Target, an S-adenosyl-L-methionine-dependent methyltransferase from Trichosporonaceae: MDTEVLPAPNTKHVATLHTRLPNGDEVTLLQQAVDADGTRLGTTGTTLWLGAQVLSAYLASAIEFKPNRGRALELGAGVGYLALTVASLGYDVVTSDIEPVVSRVLSPNAAAAPRGCGTIEAREIDWFDAVRAASEESGPSGSKQGGSTSTDPKSSASLALLDAQYDLVVTTDTIYAPEMTPALWAALERAAAPRPGRRTPTVYIGLERRDPRVVDAAMEMGRQRGCTMRRVAHGRVVKALERAGWHWGPEDWEGIEVWKGKWR

Starting nanobody: EVQLVESGGGLVQTGGSLRLSCTASGSLFGLILMGWYRQVPGTQYELVAGIPINGRTRYEDSVKGRFTISRDNAKNTLYLQMNSLKPEDTGMYYCAGVDYRSFTKSWGQGTQVTVSS

Co-folded model of the target and the binder:
Amino acid sequence: MDTEVLPAPNTKHVATLHTRLPNGDEVTLLQQAVDADGTRLGTTGTTLWLGAQVLSAYLASAIEFKPNRGRALELGAGVGYLALTVASLGYDVVTSDIEPVVSRVLSPNAAAAPRGCGTIEAREIDWFDAVRAASEESGPSGSKQGGSTSTDPKSSASLALLDAQYDLVVTTDTIYAPEMTPALWAALERAAAPRPGRRTPTVYIGLERRDPRVVDAAMEMGRQRGCTMRRVAHGRVVKALERAGWHWGPEDWEGIEVWKGKWR
Amino acid sequence: EVQLVESGGGLVQTGGSLRLSCTASGSLFGLILMGWYRQVPGTQYELVAGIPINGRTRYEDSVKGRFTISRDNAKNTLYLQMNSLKPEDTGMYYCAGVDYRSFTKSWGQGTQVTVSS
């Protein structure tokens, strides 16, 4: 019979996950809970998380499929479930994470995308390249030699990807470590803040409210940087999950929030 | 303003090693990204190695495998272990740190590294 879509906590042990996108398309995702010698890896970046599933269901409910819908950027993609969903809506997607996540799971999963969706390009983006670029580029105090800092090739590649034109910028399960949140906002700001000649994309964030103080501080940081995020009403997320046909109880997902915003 | 003070530079022969230290006034917890930069006079400052508060270290291609950046938050100190030094590594080395709220960069005064042939 049909493959049931299980909540991510119930499938983290599976190296080859057979599941469905919200539109019903079957997909196969590599996950890497252990390395080649059987040692358990950190699972944060190499397994599917609930935020990606819930935001995917919401976007598929809120955005009607159209061919050539535009270009999307995903930060912190992990296994790429959300990227596949966004591509299924008609976007051409740049999906990104750091190494080794990109080579281990993201790139292979992107290459296996179902036919008829937009393109998916898996790339490395290090958010700290955006932090470095946003920092003041003056030389050391008291220096007699003058000069600006140079940009290395890896930083240039990340910044070029962040500087491109996007209609949609998405990230899920990336707000959990307060020390990483400023770097996330630096990358989001570079990709989505207004610039001359660039349309301002819509930003969606899917997250688990594990620590209310961490989430509240993260959203306040975004506001202070010019991006006001608003939480999507719980009932709209419930309807989106129902439309996807996922038979989840409240305990399977109720800690997940969907946030939508735009830079001013 | 956080003050950063470097030490450990000096004269060394090709193939030798040096360990640079950078001590911050106060806590490193406010510095989301730290790094070592170097400058040969008349050139741009180049990032040699970067270490975020959490995440992957970054190295300039010419120093990969030879240099190691690390931080010790308990001692408020950033380190650069430089091995297999080459004459082209000669320059003034600067420690820098980026404030997590303002992204303002603070710099040390620099320490000279000279690698003789």

The site is largely helical. Target F128, V131, M180 and P182 offer a nonpolar surface, bordered by the acidic E124, D126, D129, D152 and E179. Residues are numbered sequentially along each chain, not by an antibody scheme. All structures and binding outcomes here come from computation, and none has been measured.

Q: Binder L33, in CDR1, rests against target F128, V131 and R132. What does L33A do to the starting design?

A: The candidate ranks far worse and cannot be placed reliably on the target. A methyl group probably leaves too much nonpolar surface uncovered.

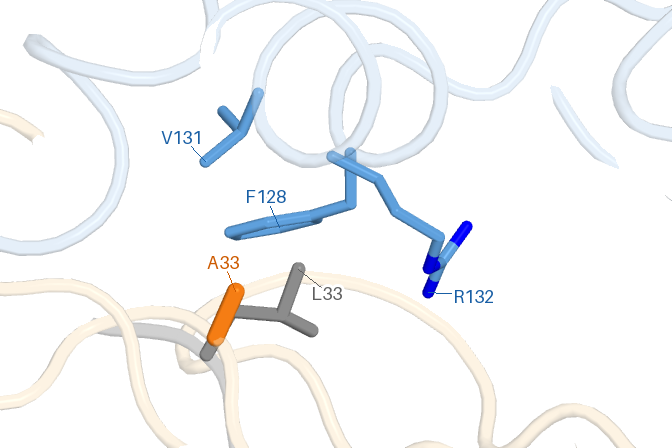
L33A is overlaid on the earlier pose near target F128, V131 and R132, with the old side chain gray, the new one orange and target residues blue. In every panel, a dashed line is a polar contact in that particular model; the text follows the consensus of the predictions, so the two can differ.

Q: In CDR2, binder R56 touches target I98, hydrogen-bonds to the E99 backbone and forms a salt bridge with E124. How does R56Y fare?

A: It is predicted to be very damaging, and the binding position becomes uncertain. Tyrosine lacks the flexible reach and positive charge that seem to suit this acidic edge.

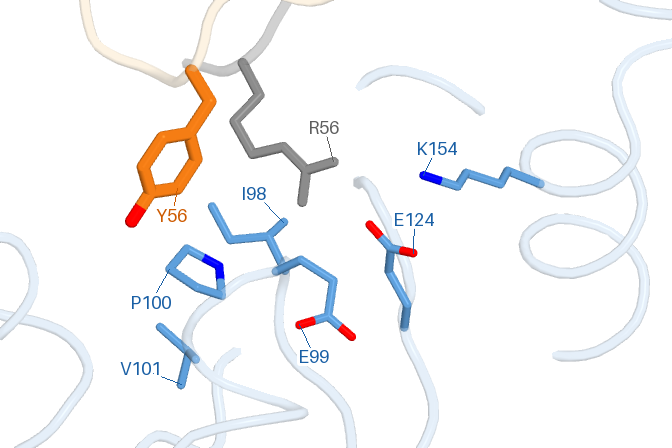
R56Y is shown with target I98, E99 and E124.

Q: Binder I32 lies against target F128 and V131. What follows from I32N?

A: The modelled interface deteriorates sharply, with no dependable arrangement. Burying a polar amide against these hydrocarbon side chains is probably costly.

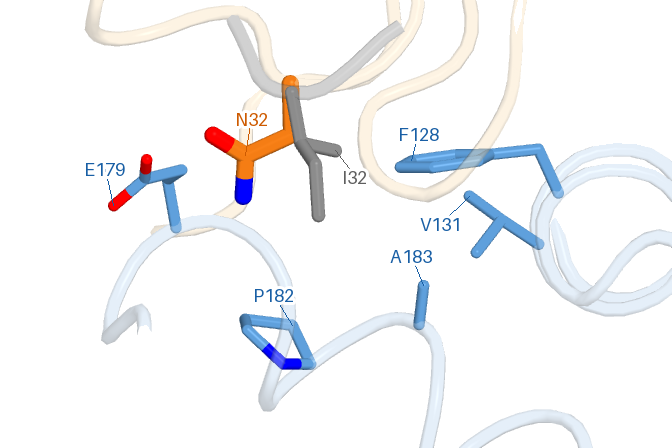
I32N is overlaid on the earlier pose near target F128 and V131.

Q: What about L33V, which puts another hydrophobic residue where the binder's leucine meets target F128, V131 and R132?

A: This is a much poorer predicted binder, again without a trustworthy placement. Together with alanine, valine suggests that leucine's length matters as well as its hydrophobicity.

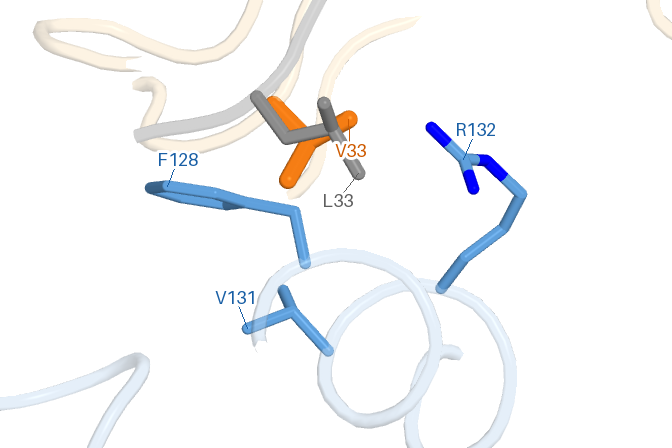
L33V is overlaid on the earlier pose near target F128, V131 and R132.

Q: Binder Y100, in CDR3, leans on target P182. What happens with Y100S?

A: The candidate ranks far better and becomes the running best. Serine only grazes target P182 and R225, while binder I32 gains contact with target A183. Removing the ring may let the neighbouring loop settle more closely.

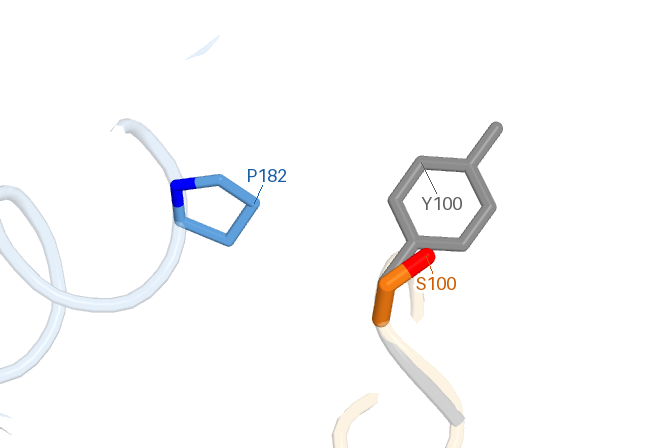
Y100S is shown beside target P182.

Q: Binder I32 now meets target F128, P182 and A183, and binder I53 meets target E179. What does I32Y/I53K bring?

A: The pair is predicted to be highly damaging and yields no reliable complex. Tyrosine may be too bulky, whatever attraction lysine has for target E179, but the effects cannot be separated.

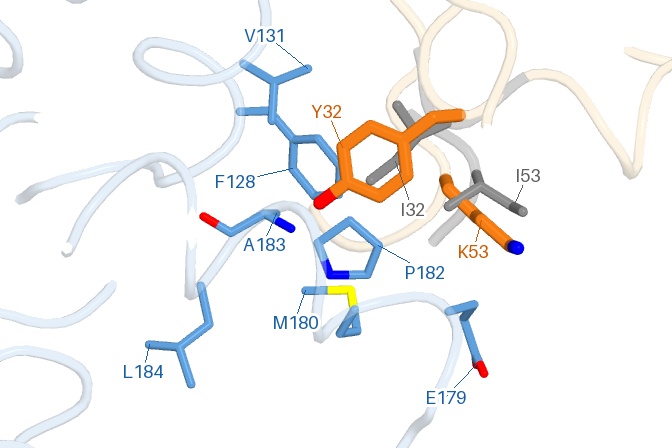
I32Y/I53K is overlaid on the earlier pose near target F128, E179, P182 and A183.

Q: Binder R58 forms salt bridges with target D126, D129 and D152 and a hydrogen bond with S155, close to the like-charged R132. Binder V98 touches target S135. How does R58K/V98F rank?

A: Far worse, with its placement unresolved. Lysine keeps the charge but may not span the acids as arginine does, and phenylalanine may crowd the helix. Either could be responsible.

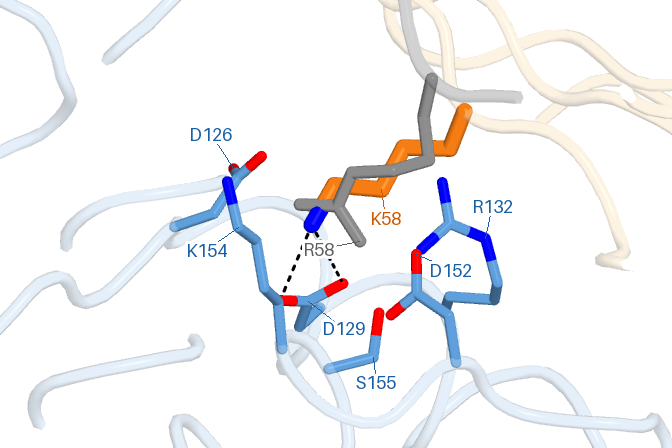
R58K is shown with target D126, D129, D152 and S155.

Q: Binder I53 contacts target E179, while binder R56 pairs with target E124. What is the effect of I53M/R56P?

A: The modelled interface deteriorates greatly, and no convincing complex emerges. Proline removes a charge and constrains the backbone, a plausible cause, though methionine is not tested alone.

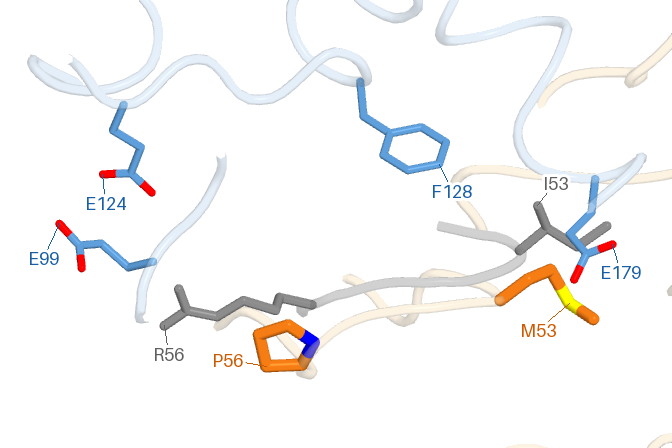
I53M/R56P is shown with target E99, E124, F128 and E179.

Q: Binder F103 nestles among target V131, A134, P182, A186 and R225, and binder K105 touches target S135. Where does F103H/K105E lead?

A: To a much poorer predicted binder of uncertain orientation. A more polar ring in a mostly nonpolar hollow could explain this, as could a new acid near target E136.

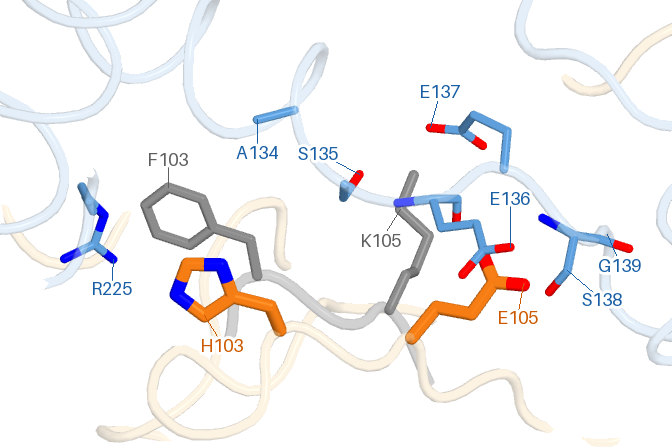
F103H/K105E is overlaid on the earlier pose near target A134, S135, E136 and R225.

Q: Binder P52 sits against target F128, and binder R58 engages the target's aspartate cluster. What comes of P52K/R58Y?

A: The candidate ranks worse. Lysine keeps the contact with target F128 and pairs with D126, but lies near the positive R132. Tyrosine finds no lasting partner. Binder I53 gains target F128, while binder N54 loses its hydrogen bond to target E179. The relocated charge probably replaces only part of arginine's network.

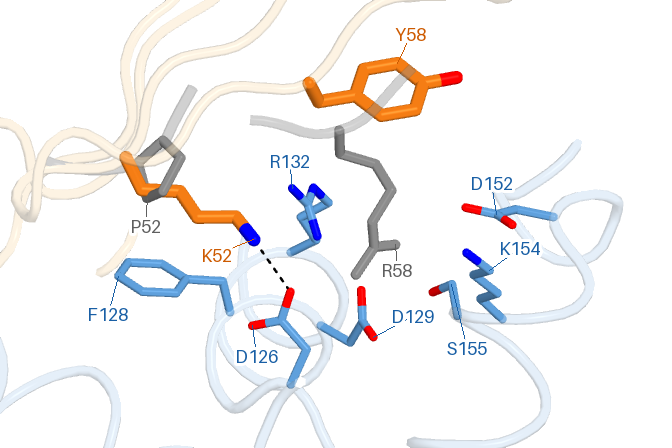
P52K/R58Y is shown with target D126, F128, D129, R132 and D152.

Q: P52K/F103W replaces the same proline beside target F128, along with the phenylalanine between target V131 and R225. How does this combination do?

A: It ranks far worse and has no well-defined position. Since the previous candidate keeps its placement with P52K, suspicion falls on tryptophan's bulk, without proof.

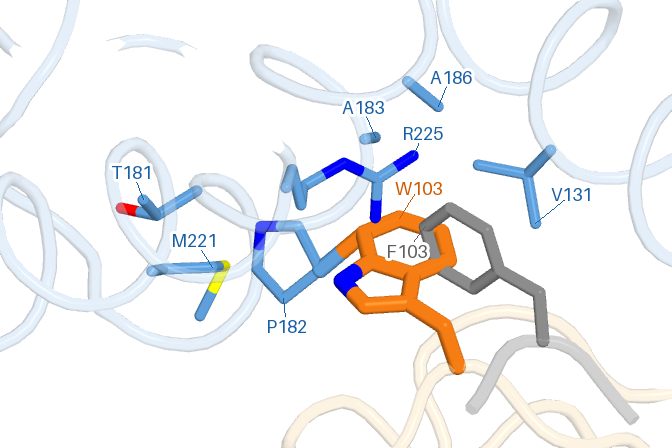
F103W is shown with target V131, P182, A186 and R225.

Q: What does F103L alone do in the hollow lined by target V131, A134, P182, A186 and R225?

A: It is predicted to be tolerated, ranking about the same, and the running best keeps phenylalanine. Leucine touches target R225, and a backbone hydrogen bond forms with target S138, perhaps offsetting the lost packing.

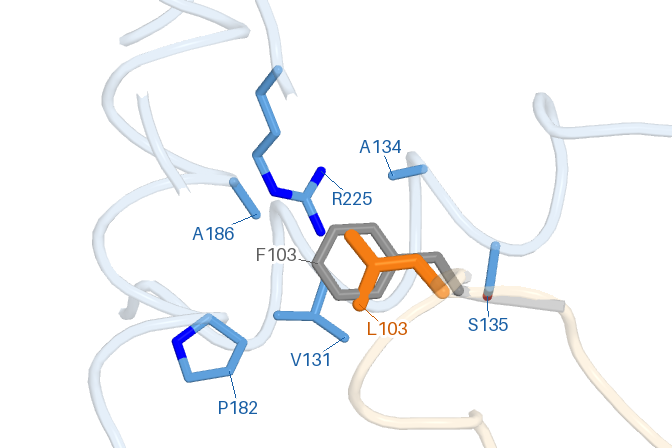
F103L is shown with target V131, A134, P182, A186 and R225.

Q: Binder F29, in CDR1, makes no consistent contact with the target. What is the result of F29L?

A: A better predicted binder, which becomes the running best. Leucine has no regular target partner either, so the contacts do not explain the gain.

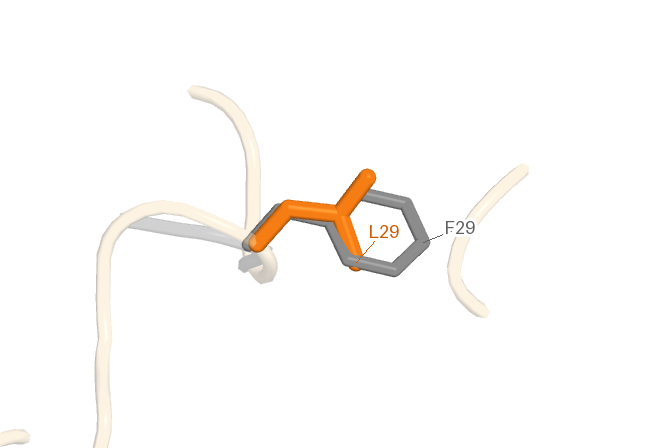
F29L is shown with no target residue close enough to draw.

Q: Binder N54 hydrogen-bonds to target E179 and touches M180, while binder F103 occupies its hollow. How does N54D/F103R turn out?

A: The modelled interface deteriorates severely, leaving the docking in doubt. Either substitution could bring like charges together: aspartate beside target E179, or arginine beside target R225.

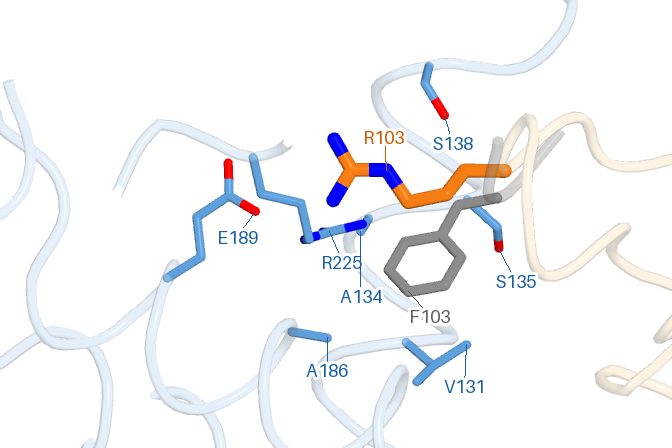
F103R is overlaid on the earlier pose near target V131, A134, A186 and R225.

Q: P52N/N54I changes the binder's proline at target F128 and its asparagine at target E179 and M180. What happens?

A: The pair is predicted to be advantageous and joins the running best. Binder N52 keeps the contact with target F128, and binder I54 lies against target M180 without the old hydrogen bond. Binder L33 regains target F128, while binder R56 loses its salt bridge to target E124. Nonpolar contact with methionine may outweigh these losses, but neither substitution can be credited alone.

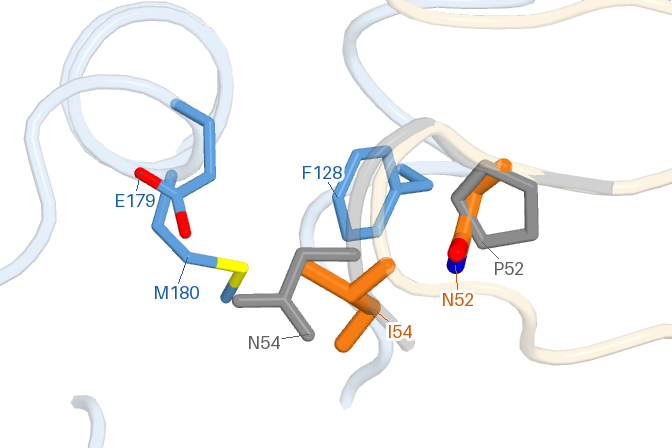
P52N/N54I is shown with target F128, E179 and M180.

Q: Binder S102, in CDR3, has no persistent target contact. What does S102A change?

A: The ranking stays about level, and serine is retained. Alanine does not engage the target either, which fits a position outside the interface.

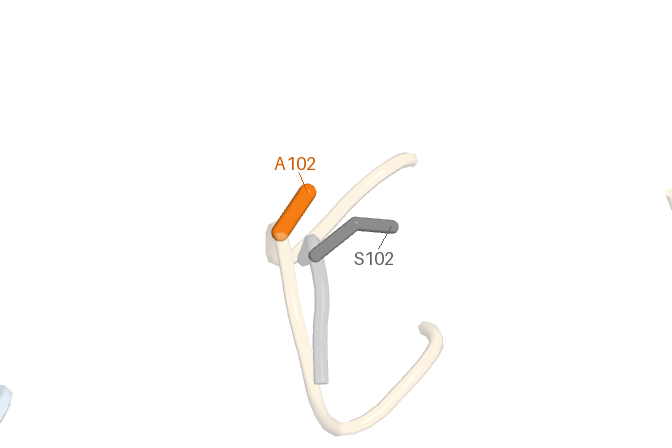
S102A is shown with no target residue within drawing distance.

Q: Binder I54 rests on target M180. How does I54Y compare?

A: It ranks worse, although tyrosine touches both target E179 and M180. The contacts give no clear reason; a compact aliphatic side chain may simply fit better.

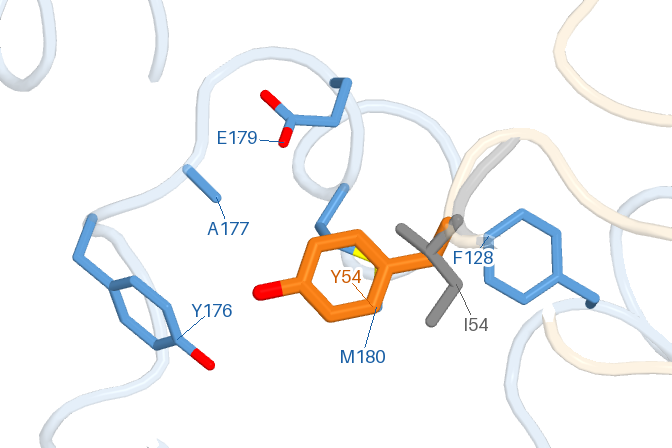
I54Y is shown with target E179 and M180.

The overall best carries F29L/P52N/N54I/Y100S, ranks far better than the start and has a confidently predicted interface: EVQLVESGGGLVQTGGSLRLSCTASGSLLGLILMGWYRQVPGTQYELVAGINIIGRTRYEDSVKGRFTISRDNAKNTLYLQMNSLKPEDTGMYYCAGVDSRSFTKSWGQGTQVTVSS

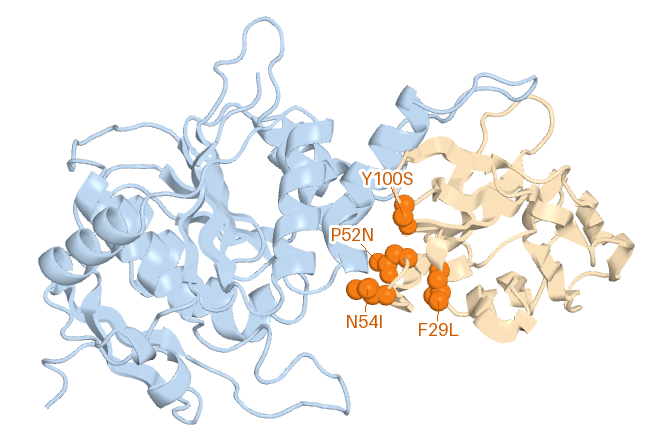
The final complex is shown with the target pale blue, the binder pale orange and the side chains that differ from the start as orange spheres.

The predictions favor a hydrophobic centre, with binder I32 and L33 covering target F128 and V131. Binder F103 fills the adjoining hollow, where leucine is also tolerated. In CDR2, they favor N52 with I54, against target F128 and M180 respectively. At the acidic border, they favor keeping both binder arginines: R58 for target D126, D129 and D152, and R56 near target I98 and E99, although its salt bridge to E124 appears dispensable. Serine is strongly preferred to tyrosine at binder position 100, and leucine is preferred to phenylalanine at 29.

On the binder, the predictions argue against shortening L33, putting asparagine at 32, or placing tyrosine at 54 or 56. Histidine, arginine or tryptophan at 103, larger rings at 32 or 98, proline at 56 and acids at 54 or 105 also look risky, though that evidence comes only from paired substitutions.